Nanobody variants against a phage gp6-like head-tail connector protein

The starting design was a nanobody (VHH) that sat across helices and loops of a phage gp6-like head-tail connector protein, using all three CDRs and part of its framework. Every structure and outcome here came from prediction, and none was measured.

Target sequence: MITLERAKLQCRVDHDDEDVLFLEWIAQADEEIAIDIDRKIISNESERTSETDIVDCKKLDNARLVFIEYKYSRSLEGKPQAYWDILQPIREMGV

Starting nanobody: QVQLQESGGGLVQPGGSLRLSCAASGFTFSRAEMSWVRQAPGEGREWVSDISASGRYTYYADSVKGRFTIARDNVKNTLYLLMDSLKSDDTAVYYCARDSYDPSTGKLYTYWGQGTQVTVSS

A model of the two together, with the target as the first chain:
């Protein structure tokens, strides 16, 4: 899980003017990552309802940070290759 | 093949309104974040707005905030940009945009349509 402070640090932001945007980007990152890996993200093993569920971890935090930086930069090329490189090994291969 | 087709542009007076549409096919629209970008004559492309796959999260460039509204219809596979209070500075070709990850090649591709011209003249 990524804190507001950590997200702002990733983007080198030292003011509070965009805090609402950062919080929305953190929440969107969770939604987008779950879609992109086709797996449910759970907080701990006791929440597991499927073999493909993934327990939240540092690797997902790294993907969140890359996504948030992308949203902050407003890139025309979509999600960066670094985002996909982090997620590729943990992705469930869907049809 | 990903296809994006923008429509709804035209000539409008300052203060007027337009609704742009982008028809999407060739991919699962409901799983894709979508964007509007624009390009004014002699300028680079400028990001305008994003909308998350679910439509829950929307974002706007400061230059259009409060005047433009991005929306999507995941049943009709259509992206919209509702533009109000148009200014001469909004004159541009407007494109909808989408990224796509190809797991077989490991490459990321970004797709744009052909664009629709919006002209705001006094």
């Amino acid at each position: 899980m990524i804190t507001l402070e950590r997200a702002k640090l990733q983007c080198r932001v030292d003011h509070d003017d965009e805090d609402v945007l950062f919080l929305e980007w953190i929440a969107q990152a969770d939604e987008e990552i779950a879609i992109d890996i086709d797996r449910k993200i759970i907080s701990n093993e006791s929440e597991r309802t499927s073999e493909t569920d993934i327990v939240d971890c540092k690797k997902l935090d790294n993907a969140r940070l890359v996504f948030i930086e992308y949203k902050y930069s407003r890139s025309l090329e979509g999600k960066p290759q670094a985002y996909w490189d982090i997620l590729q090994p943990i992705r469930e291969m869907g049809v | 093949q990903v296809q994006l087709q923008e429509s709804g542009g035209g000539l409008v007076q300052p203060g007027g309104s337009l609704r742009l549409s982008c028809a999407a096919s060739g991919f699962t629209f409901s799983r894709a974040e979508m964007s509007w970008v624009r390009q004014a004559p002699g300028e680079g492309r400028e990001w305008v707005s994003d909308i998350s796959a679910s439509g829950r999260y929307t974002y706007y460039a400061d230059s259009v905030k409060g005047r433009f509204t991005i929306a999507r219809d995941n049943v009709k596979n259509t992206l919209y940009l509702l533009m109000d209070s148009l200014k001469s500075d909004d004159t541009a070709v407007y494109y909808c945009a989408r990224d796509s990850y190809d797991p077989s090649t490991g490459k990321l591709y970004t797709y744009w349509g052909q664009g629709t011209q919006v002209t705001v003249s006094s």

Numbering is sequential along each chain, not an antibody scheme. In CDR1, R31 reached target I35 and D38, while E33 joined D50 of CDR2 in pairing with target K71. Also in CDR2, S52, S54, R56, Y57 and Y59 lay along the target's helical stretch from L21 to E31. Framework residues V37 and W47 rested on target L76 and R74, respectively. CDR3 covered target G78, K79, Q81, W84 and Q88. Each variant was made from the parent, meaning the best design up to that point.

1. R31Q, in CDR1, ranked worse than the starting design. The arginine had formed a salt bridge with target D38, lain against target I35 and hydrogen-bonded to its backbone. Glutamine is shorter and neutral, so losing the charge pair was a likely cause, although the variant could not be placed reliably.

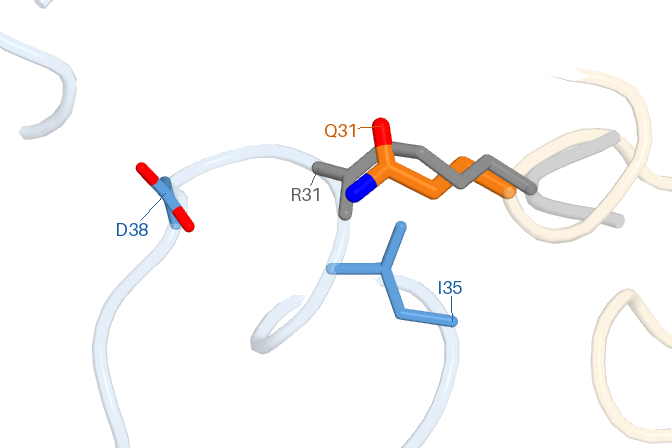
R31Q beside target I35 and D38, with the old side chain in gray, the new one in orange and target residues in blue. In every panel, a dashed line is a polar contact in that particular model; the text follows the consensus of the predictions, so the two can differ.

2. T110G, in CDR3, was predicted to diminish binding. The threonine had only grazed target E77, and the variant had no dependable pose, so contacts explained little. Glycine may have made the loop too flexible.

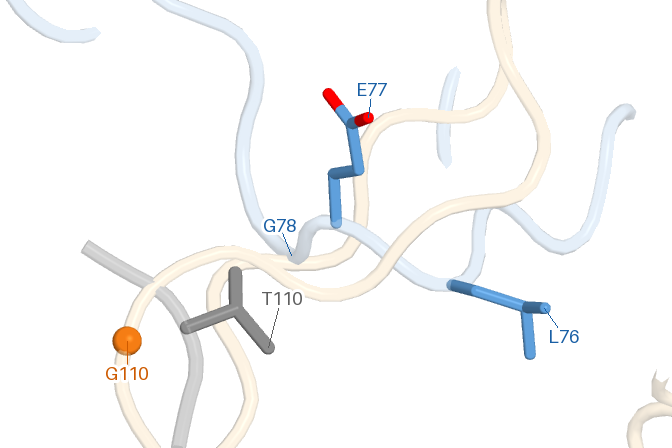
T110G overlaid on the parent's pose, near target L76, E77 and G78.

3. With Y101W in CDR3, predicted affinity rose, and this variant became the parent. Tyrosine had packed against target W84 and Q88 and hydrogen-bonded to the latter. Tryptophan kept both packing partners without that bond, so its broader ring may have covered the patch well enough to outweigh the loss.

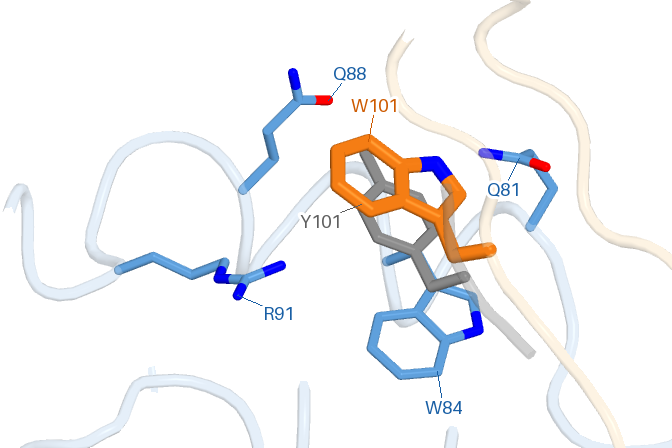
Y101W with target Q81, W84, Q88 and R91.

4. Y59R, in CDR2, ranked worse. The tyrosine had nestled against target L21, W25 and K71 and hydrogen-bonded to target Q28. The arginine's placement was uncertain, but a flexible, positive side chain probably suited neither the hydrophobic patch nor the neighbouring lysine.

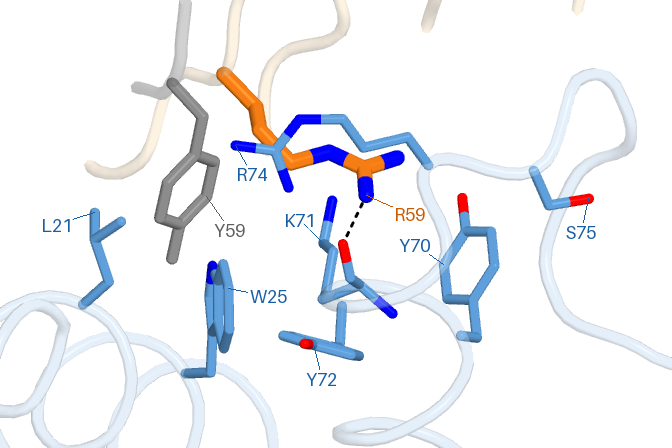
Y59R among target residues including L21, W25, K71 and R74.

5. E33M, in CDR1, made predicted affinity fall sharply. Glutamate had supplied a salt bridge to target K71 and hydrogen bonds to target Q28 and Y70. Methionine cannot reproduce that polar network, which may be why no convincing complex emerged.

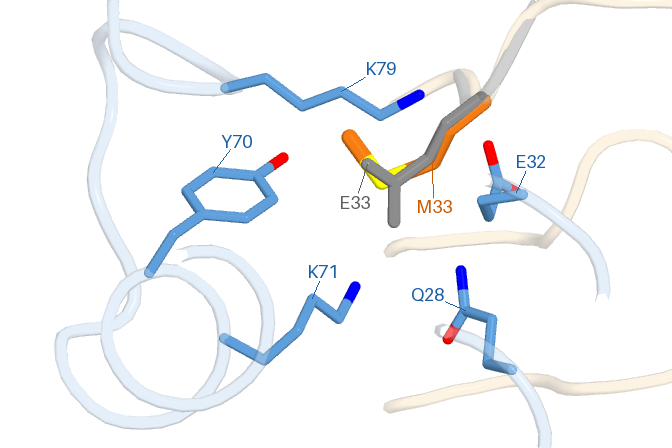
E33M superimposed on the parent's pose, with target Q28, E32, Y70 and K71.

6. Y57R, in CDR2, ranked far worse. The ring had lain across target E24, A27 and Q28, whereas the variant found no clear binding position. Arginine might look attractive near a glutamate, but this helical surface seemed to prefer a flat packing partner.

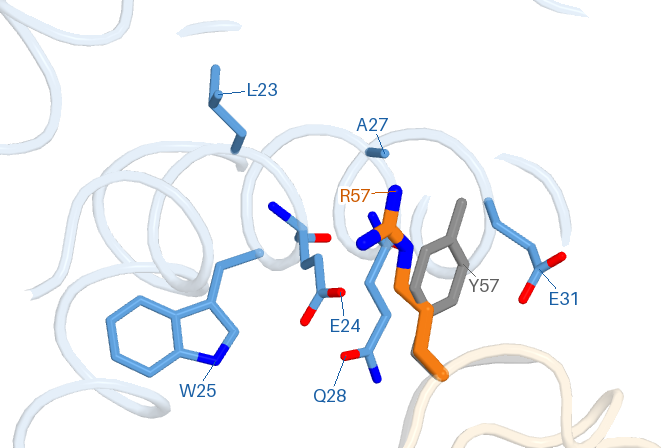
Y57R on the parent's pose, beside target E24, A27, Q28 and E31.

7. The double change Y57L/Y59A was predicted to diminish binding greatly. It removed the rings covering target E24, A27 and Q28 and target L21, W25 and K71, along with a hydrogen bond to Q28. No trustworthy pose remained. The smaller side chains probably covered too little surface, though the cost could not be divided between them.

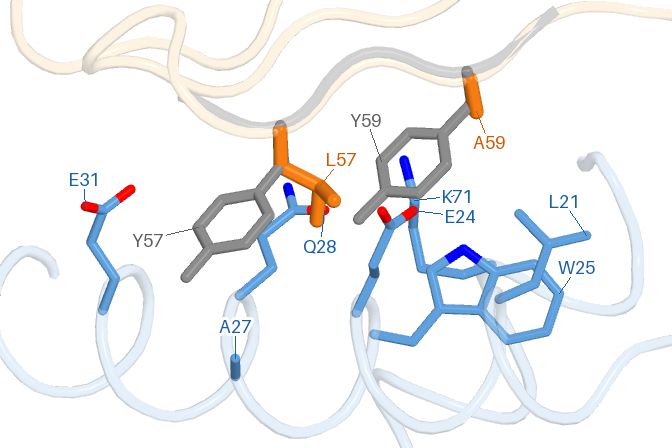
Y57L/Y59A overlaid on the parent's pose, with target L21, E24, W25, A27, Q28 and K71.

8. With L108E in CDR3, predicted affinity fell steeply. Leucine had touched target P80 and W84, and its backbone had hydrogen-bonded to target Q81. The new contacts were uncertain, but pressing a carboxylate against those largely nonpolar rings would plausibly cost it water without providing a charge partner.

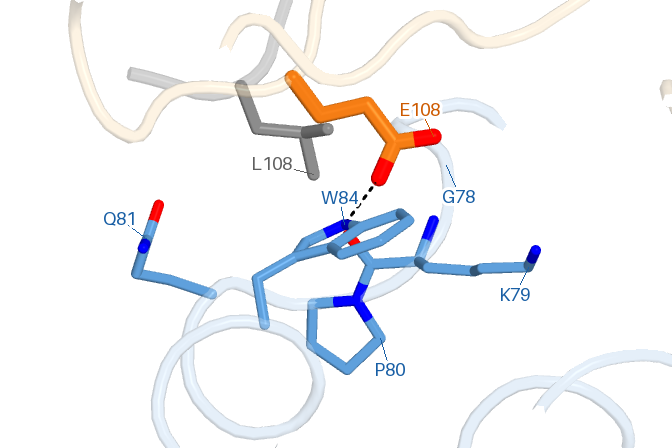
L108E near target K79, P80, Q81 and W84.

9. Y59W ranked far worse than the parent. Tyrosine had combined packing against target L21, W25 and K71 with a hydrogen bond to target Q28, and the variant gave no reliable arrangement to compare. Aromatic character alone appeared insufficient, since tryptophan is bulkier and lacks the hydroxyl.

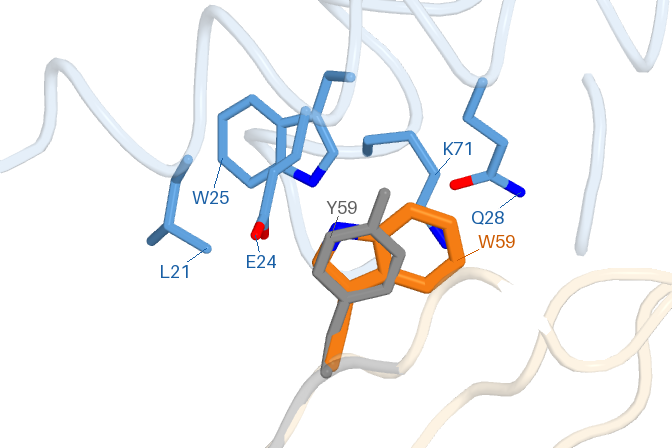
Y59W placed on the parent's pose, with target L21, W25, Q28 and K71.

10. L108S was predicted to boost binding and was carried forward alongside W101. Serine kept the backbone hydrogen bond to target Q81 but gave up leucine's packing against target P80 and W84. Those contacts did not explain the gain. Taken with L108E, it suggested that a small, neutral side chain fitted here better than bulk or negative charge.

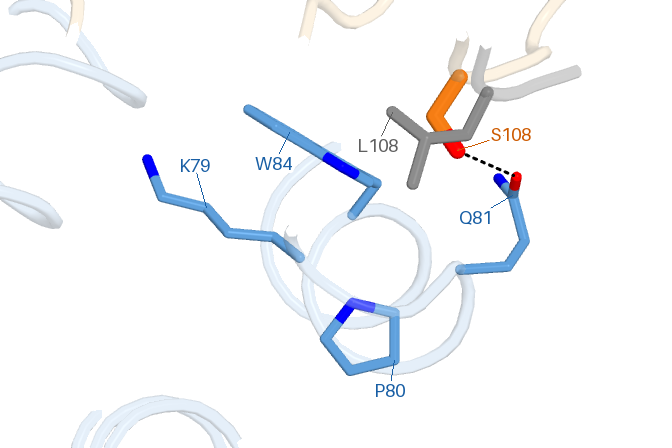
L108S beside target K79, P80, Q81 and W84.

11. S54F, in CDR2, brought a large fall in predicted affinity. Serine had hydrogen-bonded to target E31. Phenylalanine removed the donor and probably crowded the glutamate with a nonpolar ring, though the modelled complex was too uncertain to confirm a clash.

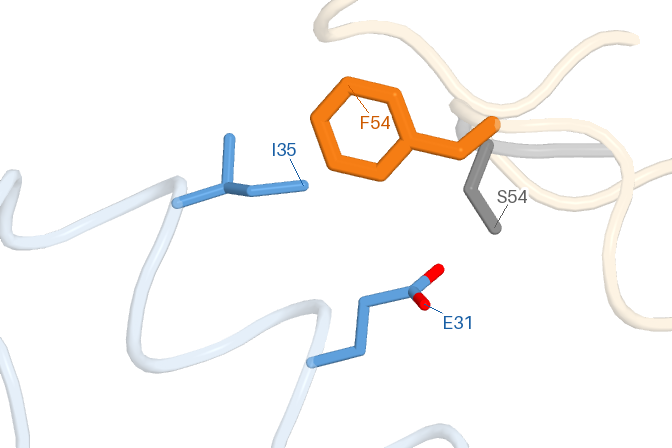
S54F superimposed on the parent's pose, next to target E31 and I35.

12. Y57D ranked far worse. In this parent the tyrosine rested on target A27 and Q28, and the variant did not dock convincingly. Aspartate offers little packing surface, and nearby target E24 and E31 may also have repelled it.

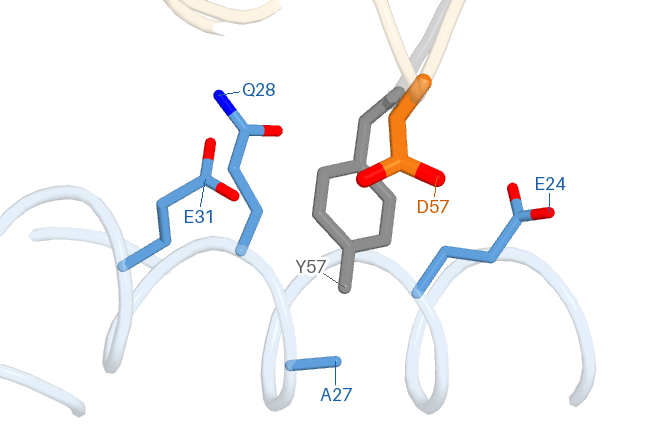
Y57D on the parent's pose, facing target E24, A27, Q28 and E31.

13. E33F was predicted to diminish binding severely and left the pose in doubt. Glutamate had sat close to the like charge of target E32, but had also bonded to target Q28 and paired with target K71. As with methionine, any relief from repulsion seemed small beside the loss of those partners.

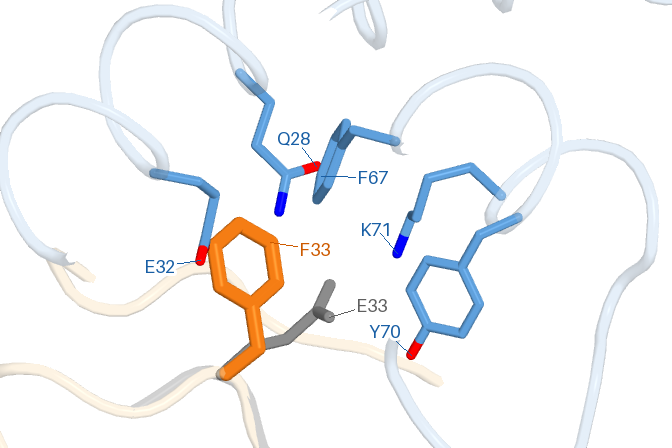
E33F overlaid on the parent's pose, among target Q28, E32, F67, Y70 and K71.

14. With Y57P, predicted affinity fell a long way. Proline could hardly replace the tyrosine's coverage of target A27 and Q28, and it may have distorted CDR2, although no firm pose was available to check. Together with arginine and aspartate, it pointed to a need for the tyrosine ring.

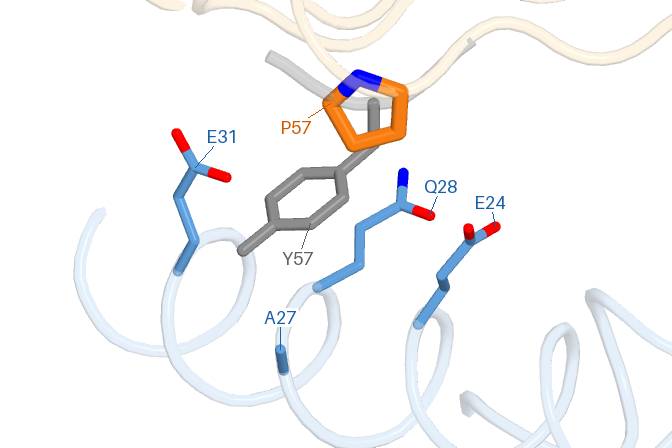
Y57P with target E24, A27, Q28 and E31.

15. D99G, in CDR3, ranked about the same, so the parent kept D99. Aspartate had packed against target G78 and hydrogen-bonded to the backbone of target K79, while glycine merely brushed G78. Those contacts apparently brought little net benefit.

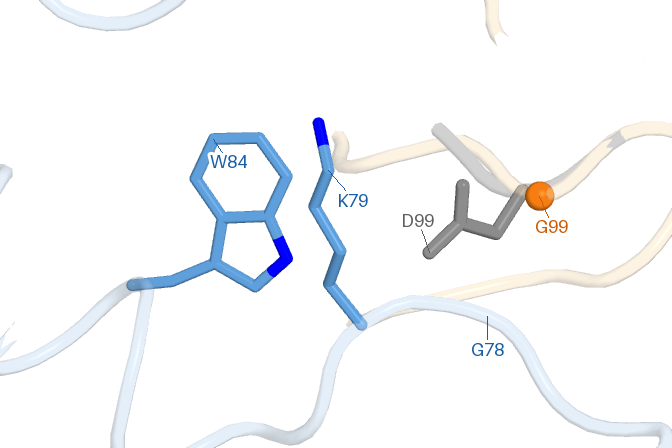
D99G near target G78, K79 and W84.

16. T58K/W101Y ranked better, and both changes entered the parent. Neither threonine nor lysine at CDR2 position 58 made a consistent target contact. The restored Y101 lay against target W84, Q88 and R91, as tryptophan had. Elsewhere, binder S108 gained packing against target W84, and binder Y59 lost packing against target Q28. Neither change could be credited alone, especially as tryptophan had ranked above tyrosine in an earlier background.

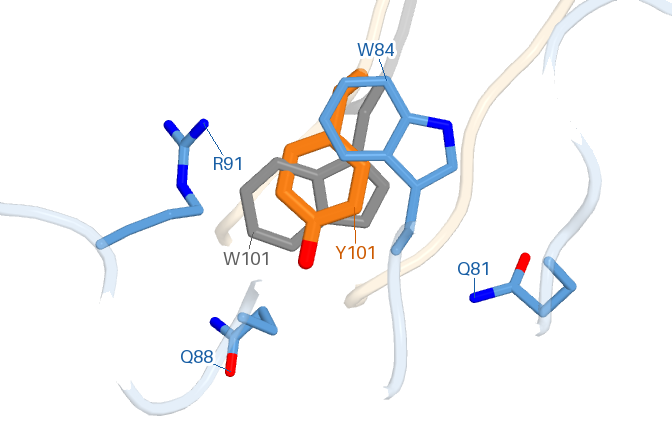
W101Y with target Q81, W84, Q88 and R91.

17. With T110V, predicted affinity rose, and the change was kept. Threonine had only skimmed target L76, E77 and G78, whereas valine settled against E77. Swapping a hydroxyl for a methyl preserves the branched shape and probably improved the fit, consistent with glycine ranking worse here.

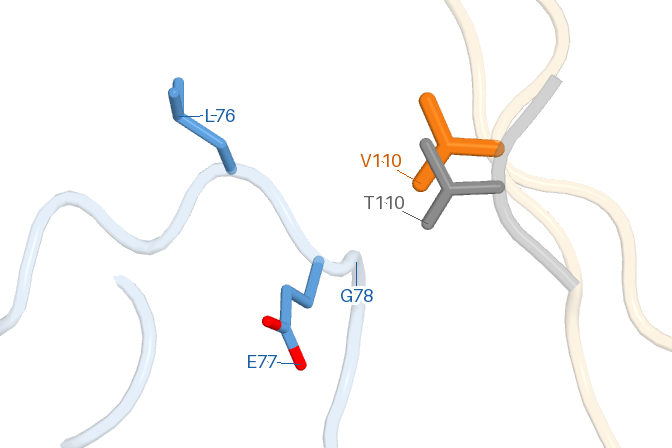
T110V beside target L76, E77 and G78.

The best design overall was variant 17, which carried T58K/L108S/T110V relative to the start, with position 101 back at tyrosine. It ranked far better than the starting design, and its interface was predicted with confidence.

Final nanobody: QVQLQESGGGLVQPGGSLRLSCAASGFTFSRAEMSWVRQAPGEGREWVSDISASGRYKYYADSVKGRFTIARDNVKNTLYLLMDSLKSDDTAVYYCARDSYDPSTGKSYVYWGQGTQVTVSS

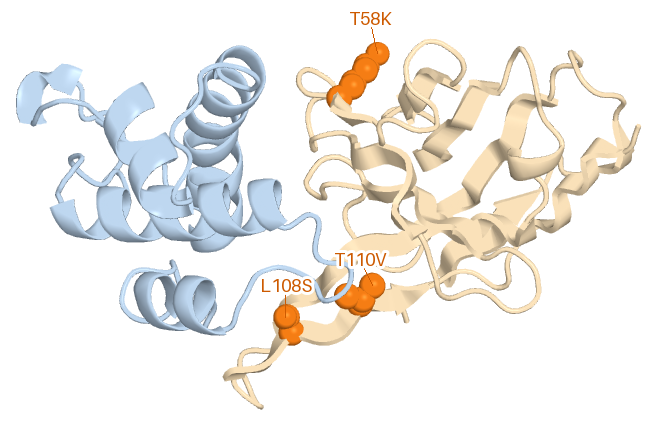
The whole final complex, with the target in pale blue, the nanobody in pale orange and side chains that differ from the start as orange spheres.

Against this target, the predictions favored a binder with tyrosines at 57 and 59 to cover the helical surface from target L21 to Q28, and glutamate at 33 to engage target Q28 and K71. They also favored a small hydrogen-bond donor at 54 for target E31 and arginine at 31 for target D38. Binder D50, V37 and W47 kept their contacts in the final model, but were never varied.

CDR3 offered more room for adjustment. The preferred side chains were small and neutral at 108 and branched and nonpolar at 110. Either tyrosine or tryptophan at 101 could cover target W84 and Q88, the side chain at 99 seemed dispensable, and K58 was never tested alone. The predictions argued against hydrophobic replacements at 33 or 54, losing the positive charge at 31, glutamate at 108 and glycine at 110. They also disfavored every replacement tried for binder Y57 and Y59, even another aromatic at 59.